The binder covered a mostly helical surface of an ABC transporter Uup C-terminal domain-containing protein from Rubrobacteraceae, where a hydrophobic patch lay among charged side chains. The binder was a nanobody (VHH) of 125 residues, numbered sequentially along its chain rather than by an antibody scheme. All structures and effects came from comparing computed models of the complex, and none was measured.

Target sequence, possibly one domain of the protein: MEREGPEVRAGKERRMAMAEEIRKLELVRDRLRGVEEIAQTYPEGHDMRTRLDDLHLERVISAVEEELRDLWDRTLHPRGT

Starting nanobody: QVQLVESGGGSVQAGGSLRLSCAASGTTDDIHTVGWFRQAPGKEREGVAALDTRTGSTYYADSVKGRFTVSLDNAKNTVYLQMNSLKPEDTALYYCAASYFTPQYWLRPQIYDYWGQGTQVTVSA

Predicted structure:
Amino acid sequence: MEREGPEVRAGKERRMAMAEEIRKLELVRDRLRGVEEIAQTYPEGHDMRTRLDDLHLERVISAVEEELRDLWDRTLHPRGT
Amino acid sequence: QVQLVESGGGSVQAGGSLRLSCAASGTTDDIHTVGWFRQAPGKEREGVAALDTRTGSTYYADSVKGRFTVSLDNAKNTVYLQMNSLKPEDTALYYCAASYFTPQYWLRPQIYDYWGQGTQVTVSA
């Protein structure tokens, strides 16, 4: 197996790390959305629905989505290309 | 390191079918998206189809939806593109590509880290 040069290997390692971070954040986002979906299975006015809604998970999801947008933008538009 | 080798290209008359293969070797554990692209002479490379290697979800360009099917054989580390109802406008050099990234932007060549050499598909009127 022929070895890649150090610059190519380092670039691929950075992309793998970025891809891993994207996957982790997508999992976090999806799990939080899942909690919101489960909250919707309770009737309006139910104590558990009110308690889950009061966590304001939409704010956490928005922060994760902003970071995901940044990481994807860096992937799609790498600097110094 | 990942190596991709396409096969299965050839000439066929309109209405015919072909199945392309993309055999992967090397360190494939971190590959999350496999995509198929095509490029006709004088045109830009365009995304055709993609597969999420973890979930099995599939994605297709509008121009091939309903005619092409992508699938994965994990035991053989091979992705297939079944192309049915072929048209002359499907004539192109077909490439498979592999990405460490999830398929959110599967149409964008920039997410793909490895590319095959291509296999020619020619569809006669």

CDR3 supplied most of the starting interface, with F101 set among target residues R15, M18, A19, I22, W72 and T75. Each mutant was made from and compared with the best design so far, termed the parent sequence.

With D30G/Y100P in place, predicted binding was about the same as for the parent sequence, which was kept. In CDR1, G30 gave up contact with target M16. P100 retained M16 and reached target A19 but lacked the backbone hydrogen bond to target R23, while binder D113 gained contacts with target K12 and R15. Gains and losses may have cancelled.

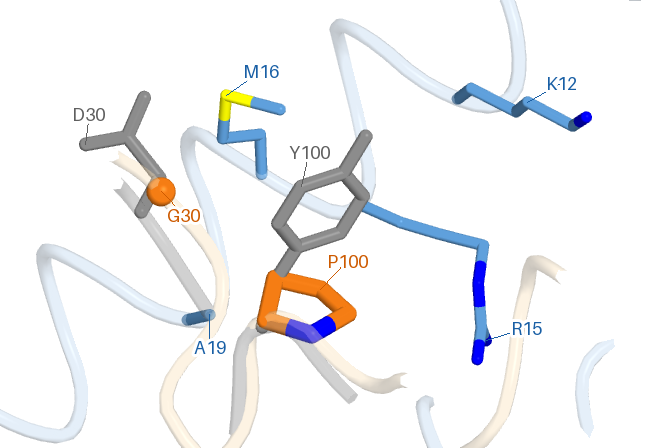
D30G/Y100P near target K12, R15, M16 and A19, with old side chains gray, new ones orange and target residues blue. Each close-up shows one of several predicted models, with close polar atoms joined by dashes; a bond that most other predictions lack is treated as absent in the text.

For Y105F/I111F, predicted affinity worsened sharply, and no reliable binding arrangement emerged. Y105 had rested against target W72 and L76, and the I111 backbone had hydrogen-bonded to target R15. Either the missing hydroxyl or the bulkier ring at 111 could have disturbed the loop.

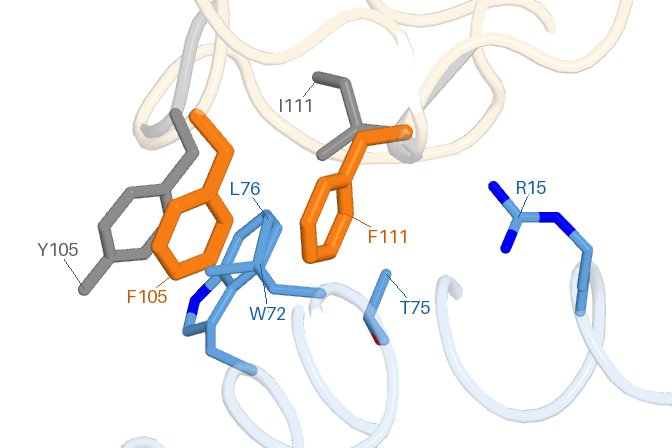
Y105F/I111F overlaid on the parent pose, near target R15, W72, T75 and L76.

Bearing T102E/Q110W, the binder was predicted to bind far less strongly and could not be placed with confidence. T102 had hydrogen-bonded to target E26, which a glutamate would probably repel. Tryptophan also added bulk where the Q110 backbone had bonded to target R15.

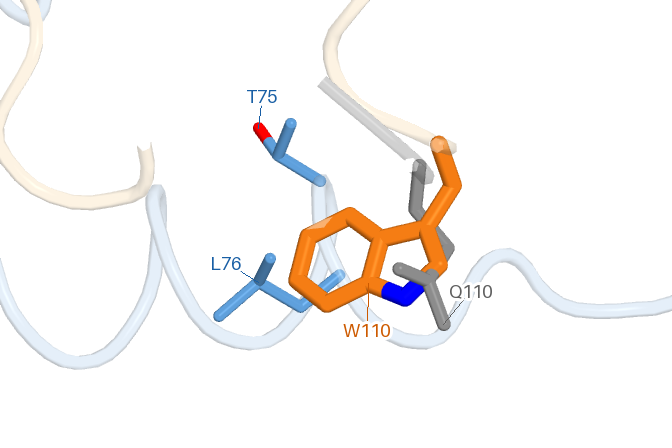
Q110W overlaid on the parent pose, near target T75 and L76.

The R108T/Y112D mutant was assessed next, and its modelled binding was far weaker than that of the parent sequence, with an uncertain pose. R108 had lain against target L76, which a short threonine might not reach. Y112 had only grazed target R15, so any role it had may have been in supporting the loop.

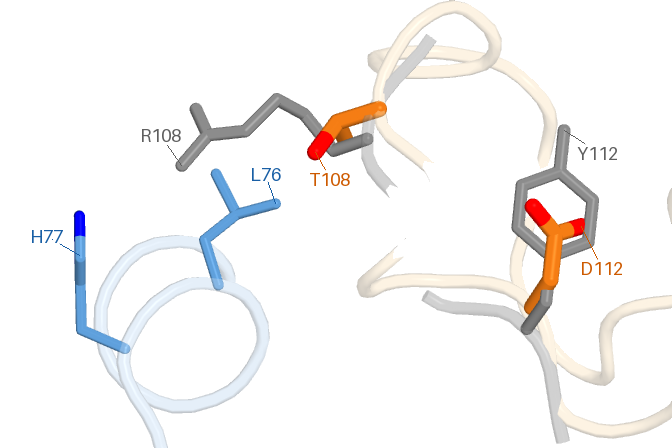
R108T/Y112D near target L76 and H77.

The binder was altered by F101P/R108G, and its predicted grip loosened greatly, leaving no dependable pose. Proline removed the aromatic ring from the hydrophobic patch, and glycine removed the side chain that had met target L76. Both edits could also have reshaped the backbone.

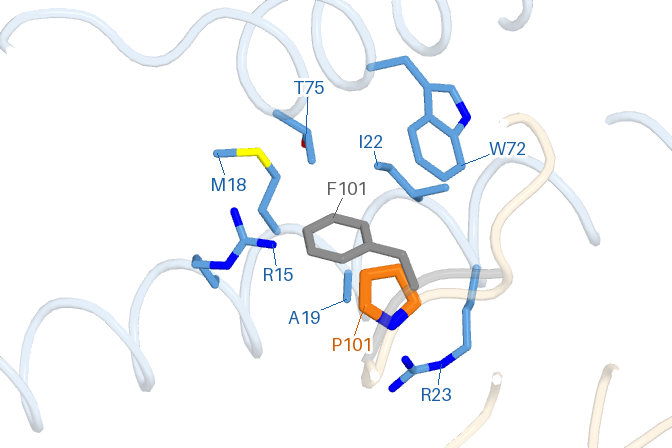
F101P overlaid on the parent pose, near target M18, A19, I22 and W72.

With Q104S/Y114E in place, predicted binding was stronger, and this mutant became the parent sequence. S104 kept the glutamine's contact with target W72 and added a hydrogen bond to target E26, suggesting that a short hydroxyl donor suited the site. E114 lost the tyrosine's contact with target K12 and made no steady replacement. Neither edit was tested alone.

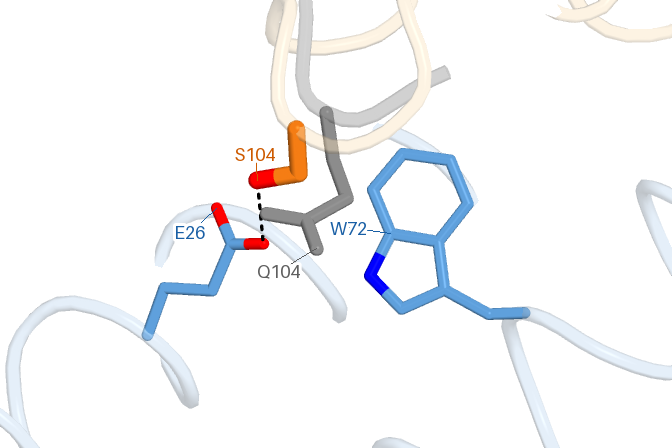
Q104S near target E26 and W72.

For F101V/T102W, computed affinity fell steeply, and the model found no convincing placement. Valine was hydrophobic but probably too small to span the patch that F101 had covered. Tryptophan replaced the small threonine that had bonded to target E26 and touched target R23.

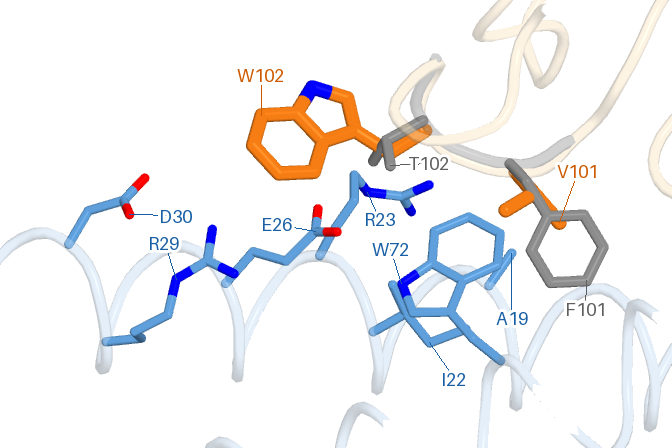
F101V/T102W overlaid on the parent pose, near target I22, R23, E26 and W72.

Bearing S104L/Y105R, the binder was expected to bind less strongly. Both new residues still touched target W72, but L104 could not hydrogen-bond to target E26, and R105 lost target L76. Binder Y100 also lost its backbone bond to target R23, while binder R54 came near that like-charged residue.

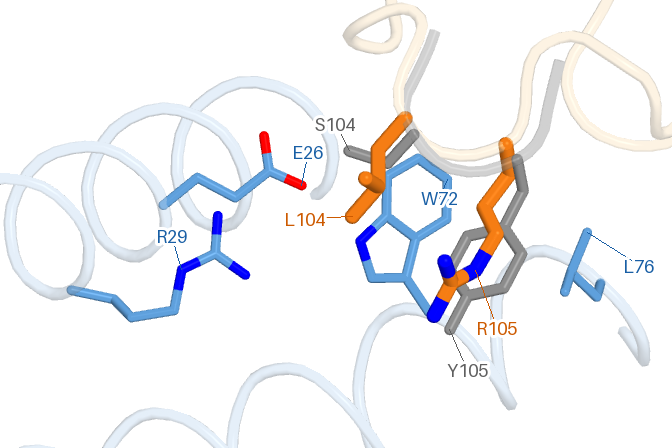
S104L/Y105R near target E26, R29, W72 and L76.

The D30G/I111F mutant showed far weaker predicted binding than the parent sequence and had no trustworthy pose. The edits affected binder contacts with target M16 and R15, respectively. D30G had been tolerated alongside Y100P, whereas both mutants with I111F fared poorly, making the larger ring the likelier cause.

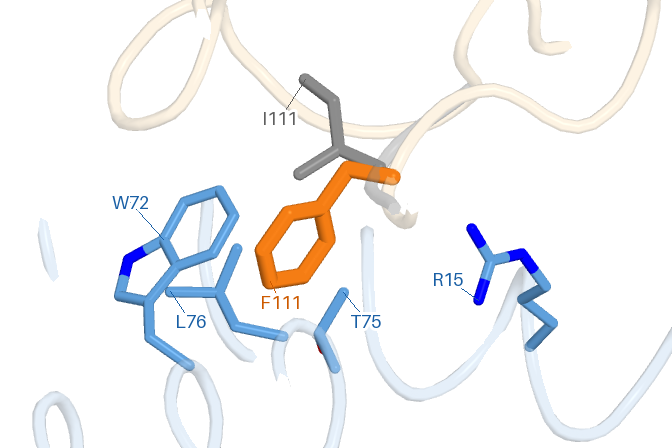
I111F overlaid on the parent pose, near target R15, W72, T75 and L76.

The edits S104F/D113I loosened the binder's modelled grip. F104 touched target W72 but, like leucine, offered no hydrogen bond to target E26. Uncharged I113 merely brushed target R15, where aspartate had formed a salt bridge. The backbone bonds from binder Y100 and I111 to the target also disappeared.

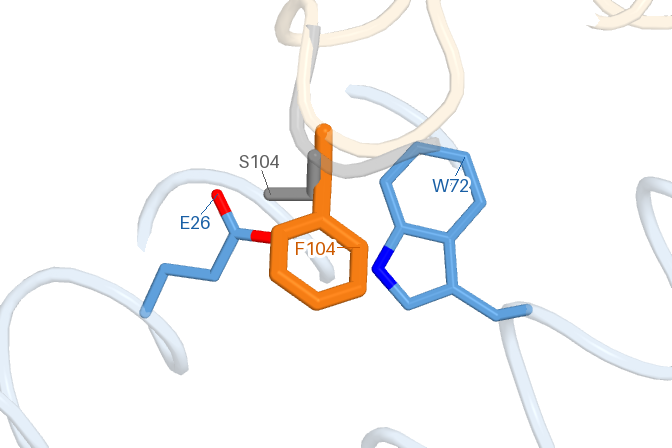
S104F near target E26 and W72.

With F101Y/Y105D in place, predicted binding was far weaker, and the complex was poorly defined. Tyrosine brought a hydroxyl to the largely nonpolar site of F101, and aspartate put a charge where a ring had covered target W72 and L76. Either could have been costly to bury.

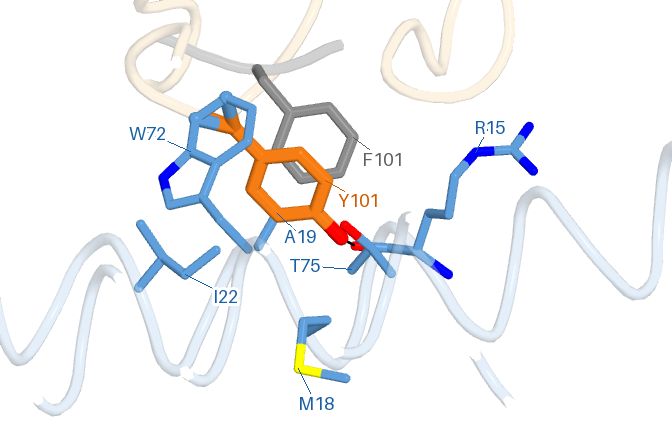
F101Y near target M18, A19, I22 and W72.

For R54Y/Y100F, predicted affinity improved, and this mutant became the parent sequence. In CDR2, R54 had made no steady contact, whereas Y54 settled against target R23, plausibly because a neutral ring suited that arginine better than another positive charge. F100 kept target M16 but lost the backbone bond to R23. The two contributions were not separated.

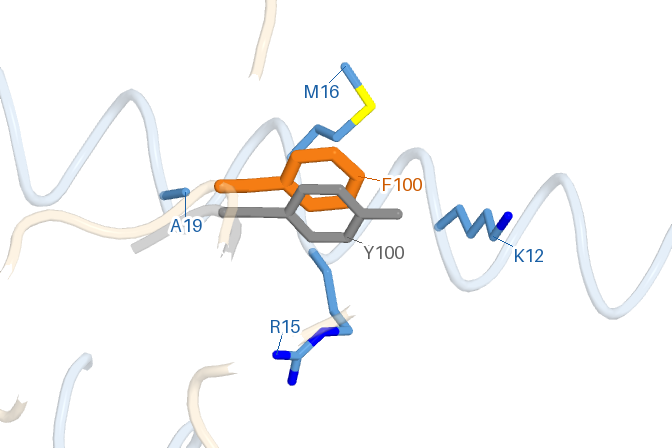
Y100F near target K12, R15, M16 and A19.

Bearing S104R/Y105R, the binder was computed to bind far less strongly, without a credible pose. Arginine might have paired with target E26, but two long cations probably fitted poorly where serine and tyrosine had met target W72.

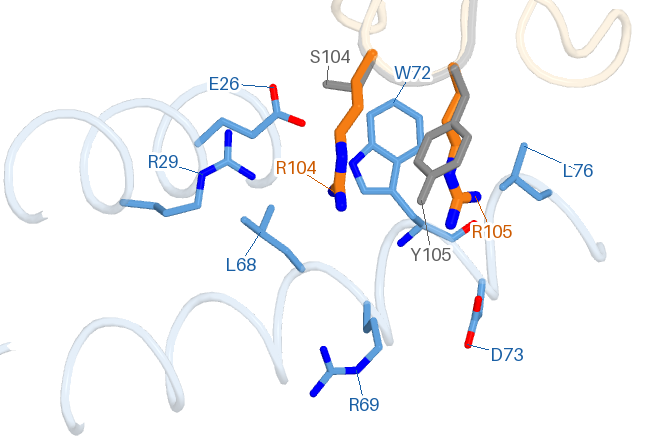
S104R/Y105R overlaid on the parent pose, near target E26, W72 and L76.

The F101L/Y112R mutant had far weaker expected binding than the parent sequence, and its position was unresolved. Leucine kept the hydrophobicity of F101 but not its flat ring. R112 introduced a positive charge at a position bordering target R15, so either edit could have been responsible.

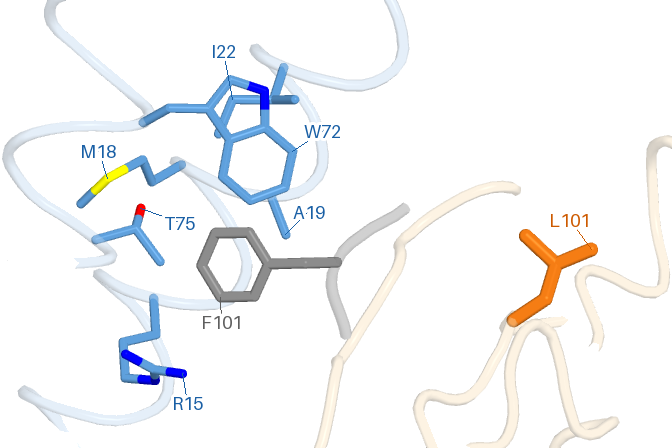
F101L overlaid on the parent pose, near target M18, A19, I22 and W72.

The binder was altered by Q110N/Y112N, and its predicted grip loosened drastically, with no reliable placement. Q110 had bonded to target R15 through its backbone and touched target L76, which the shorter asparagine might miss. Y112 had made little contact, so the contacts did not readily explain so large a loss.

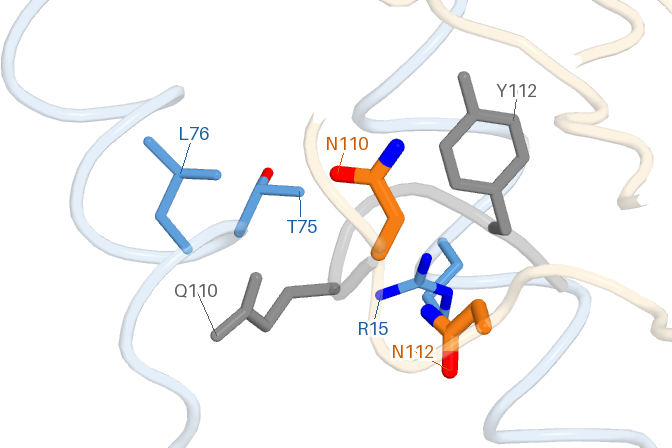
Q110N/Y112N overlaid on the parent pose, near target R15, T75 and L76.

With F100Y/D113G in place, modelled binding was far weaker, and the pose was uncertain. F100Y restored a residue that had met target M16 in earlier parents. D113G was therefore the likelier cause, as it removed the salt bridge to target R15 and may have made the loop more flexible.

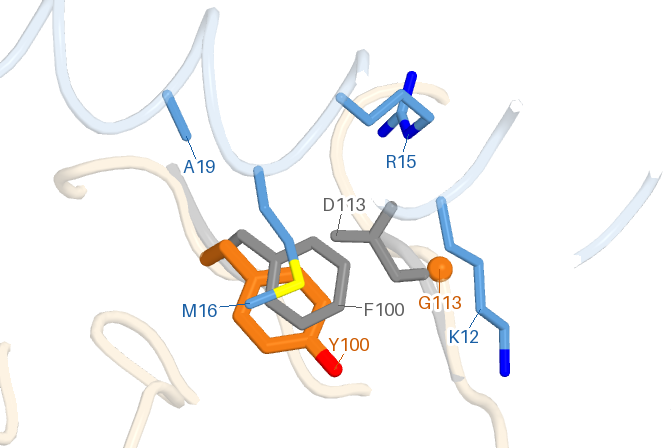
F100Y/D113G overlaid on the parent pose, near target K12, R15, M16 and A19.

For D30L/F101Y, predicted affinity dropped sharply, and no well-defined complex was obtained. Leucine seemed chemically compatible with target M16, which binder D30 had touched. F101Y had now appeared in two much weaker mutants, suggesting that the hydrophobic patch accommodated its hydroxyl poorly.

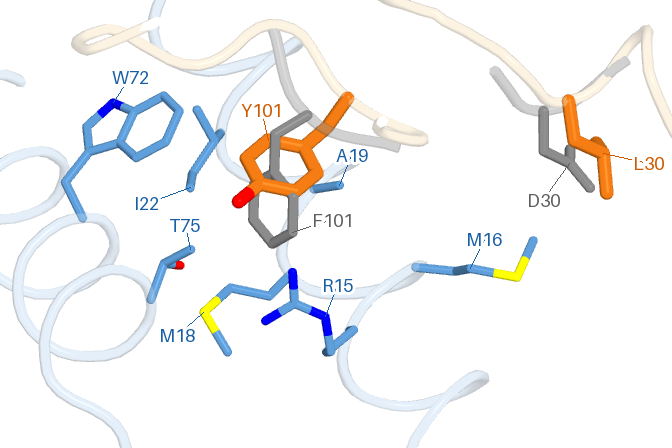
D30L/F101Y overlaid on the parent pose, near target M16, M18, I22 and W72.

Bearing F100E/Y112D, the binder was predicted to bind far less strongly and lacked a dependable pose. Glutamate replaced the ring that had rested on target M16 with a charged group, and Y112D again removed the aromatic residue at the edge of target R15. The nearby basic target residues apparently did not compensate.

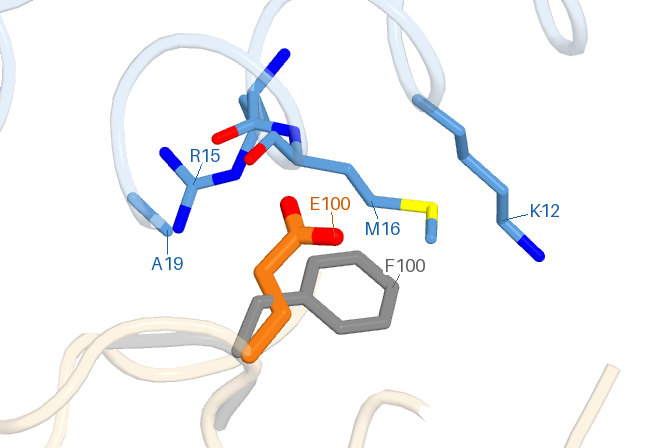
F100E overlaid on the parent pose, near target K12, R15, M16 and A19.

The best design carried R54Y/Y100F/Q104S/Y114E and was predicted to bind far more strongly than the starting nanobody, with moderate confidence in its interface. In this model, binder E114 formed a salt bridge with target K12, which binder Q1 also hydrogen-bonded.

Final sequence: QVQLVESGGGSVQAGGSLRLSCAASGTTDDIHTVGWFRQAPGKEREGVAALDTYTGSTYYADSVKGRFTVSLDNAKNTVYLQMNSLKPEDTALYYCAASFFTPSYWLRPQIYDEWGQGTQVTVSA

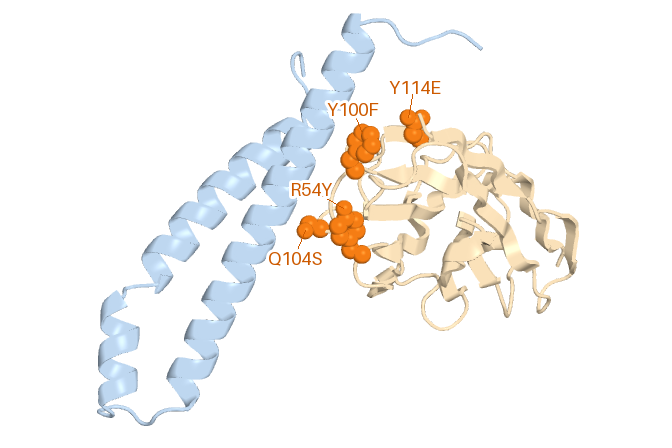
The final complex, with the target pale blue, the binder pale orange and side chains that differ from the start shown as orange spheres.

Because edits came in pairs, the preferences of individual positions remained inferences. The predictions favored F101 on the hydrophobic patch formed by target M18, A19, I22 and W72, with Y105 covering target W72 and L76 and the long side chains of R108 and Q110 also reaching L76. They favored small hydroxyl residues at binder 102 and 104 to bond with target E26, and neutral rings at binder 54 and 100 against target R23 and M16. Acidic residues at binder 113 and 114 complemented target R15 and K12, with R15 also held by the backbone of binder 110 and 111.

The predictions disfavored every replacement tried for binder F101, T102, Y105 and Y112, although the last scarcely contacted the target. They also argued against bulky residues at binder 104, phenylalanine at 111 and loss of the acid at 113.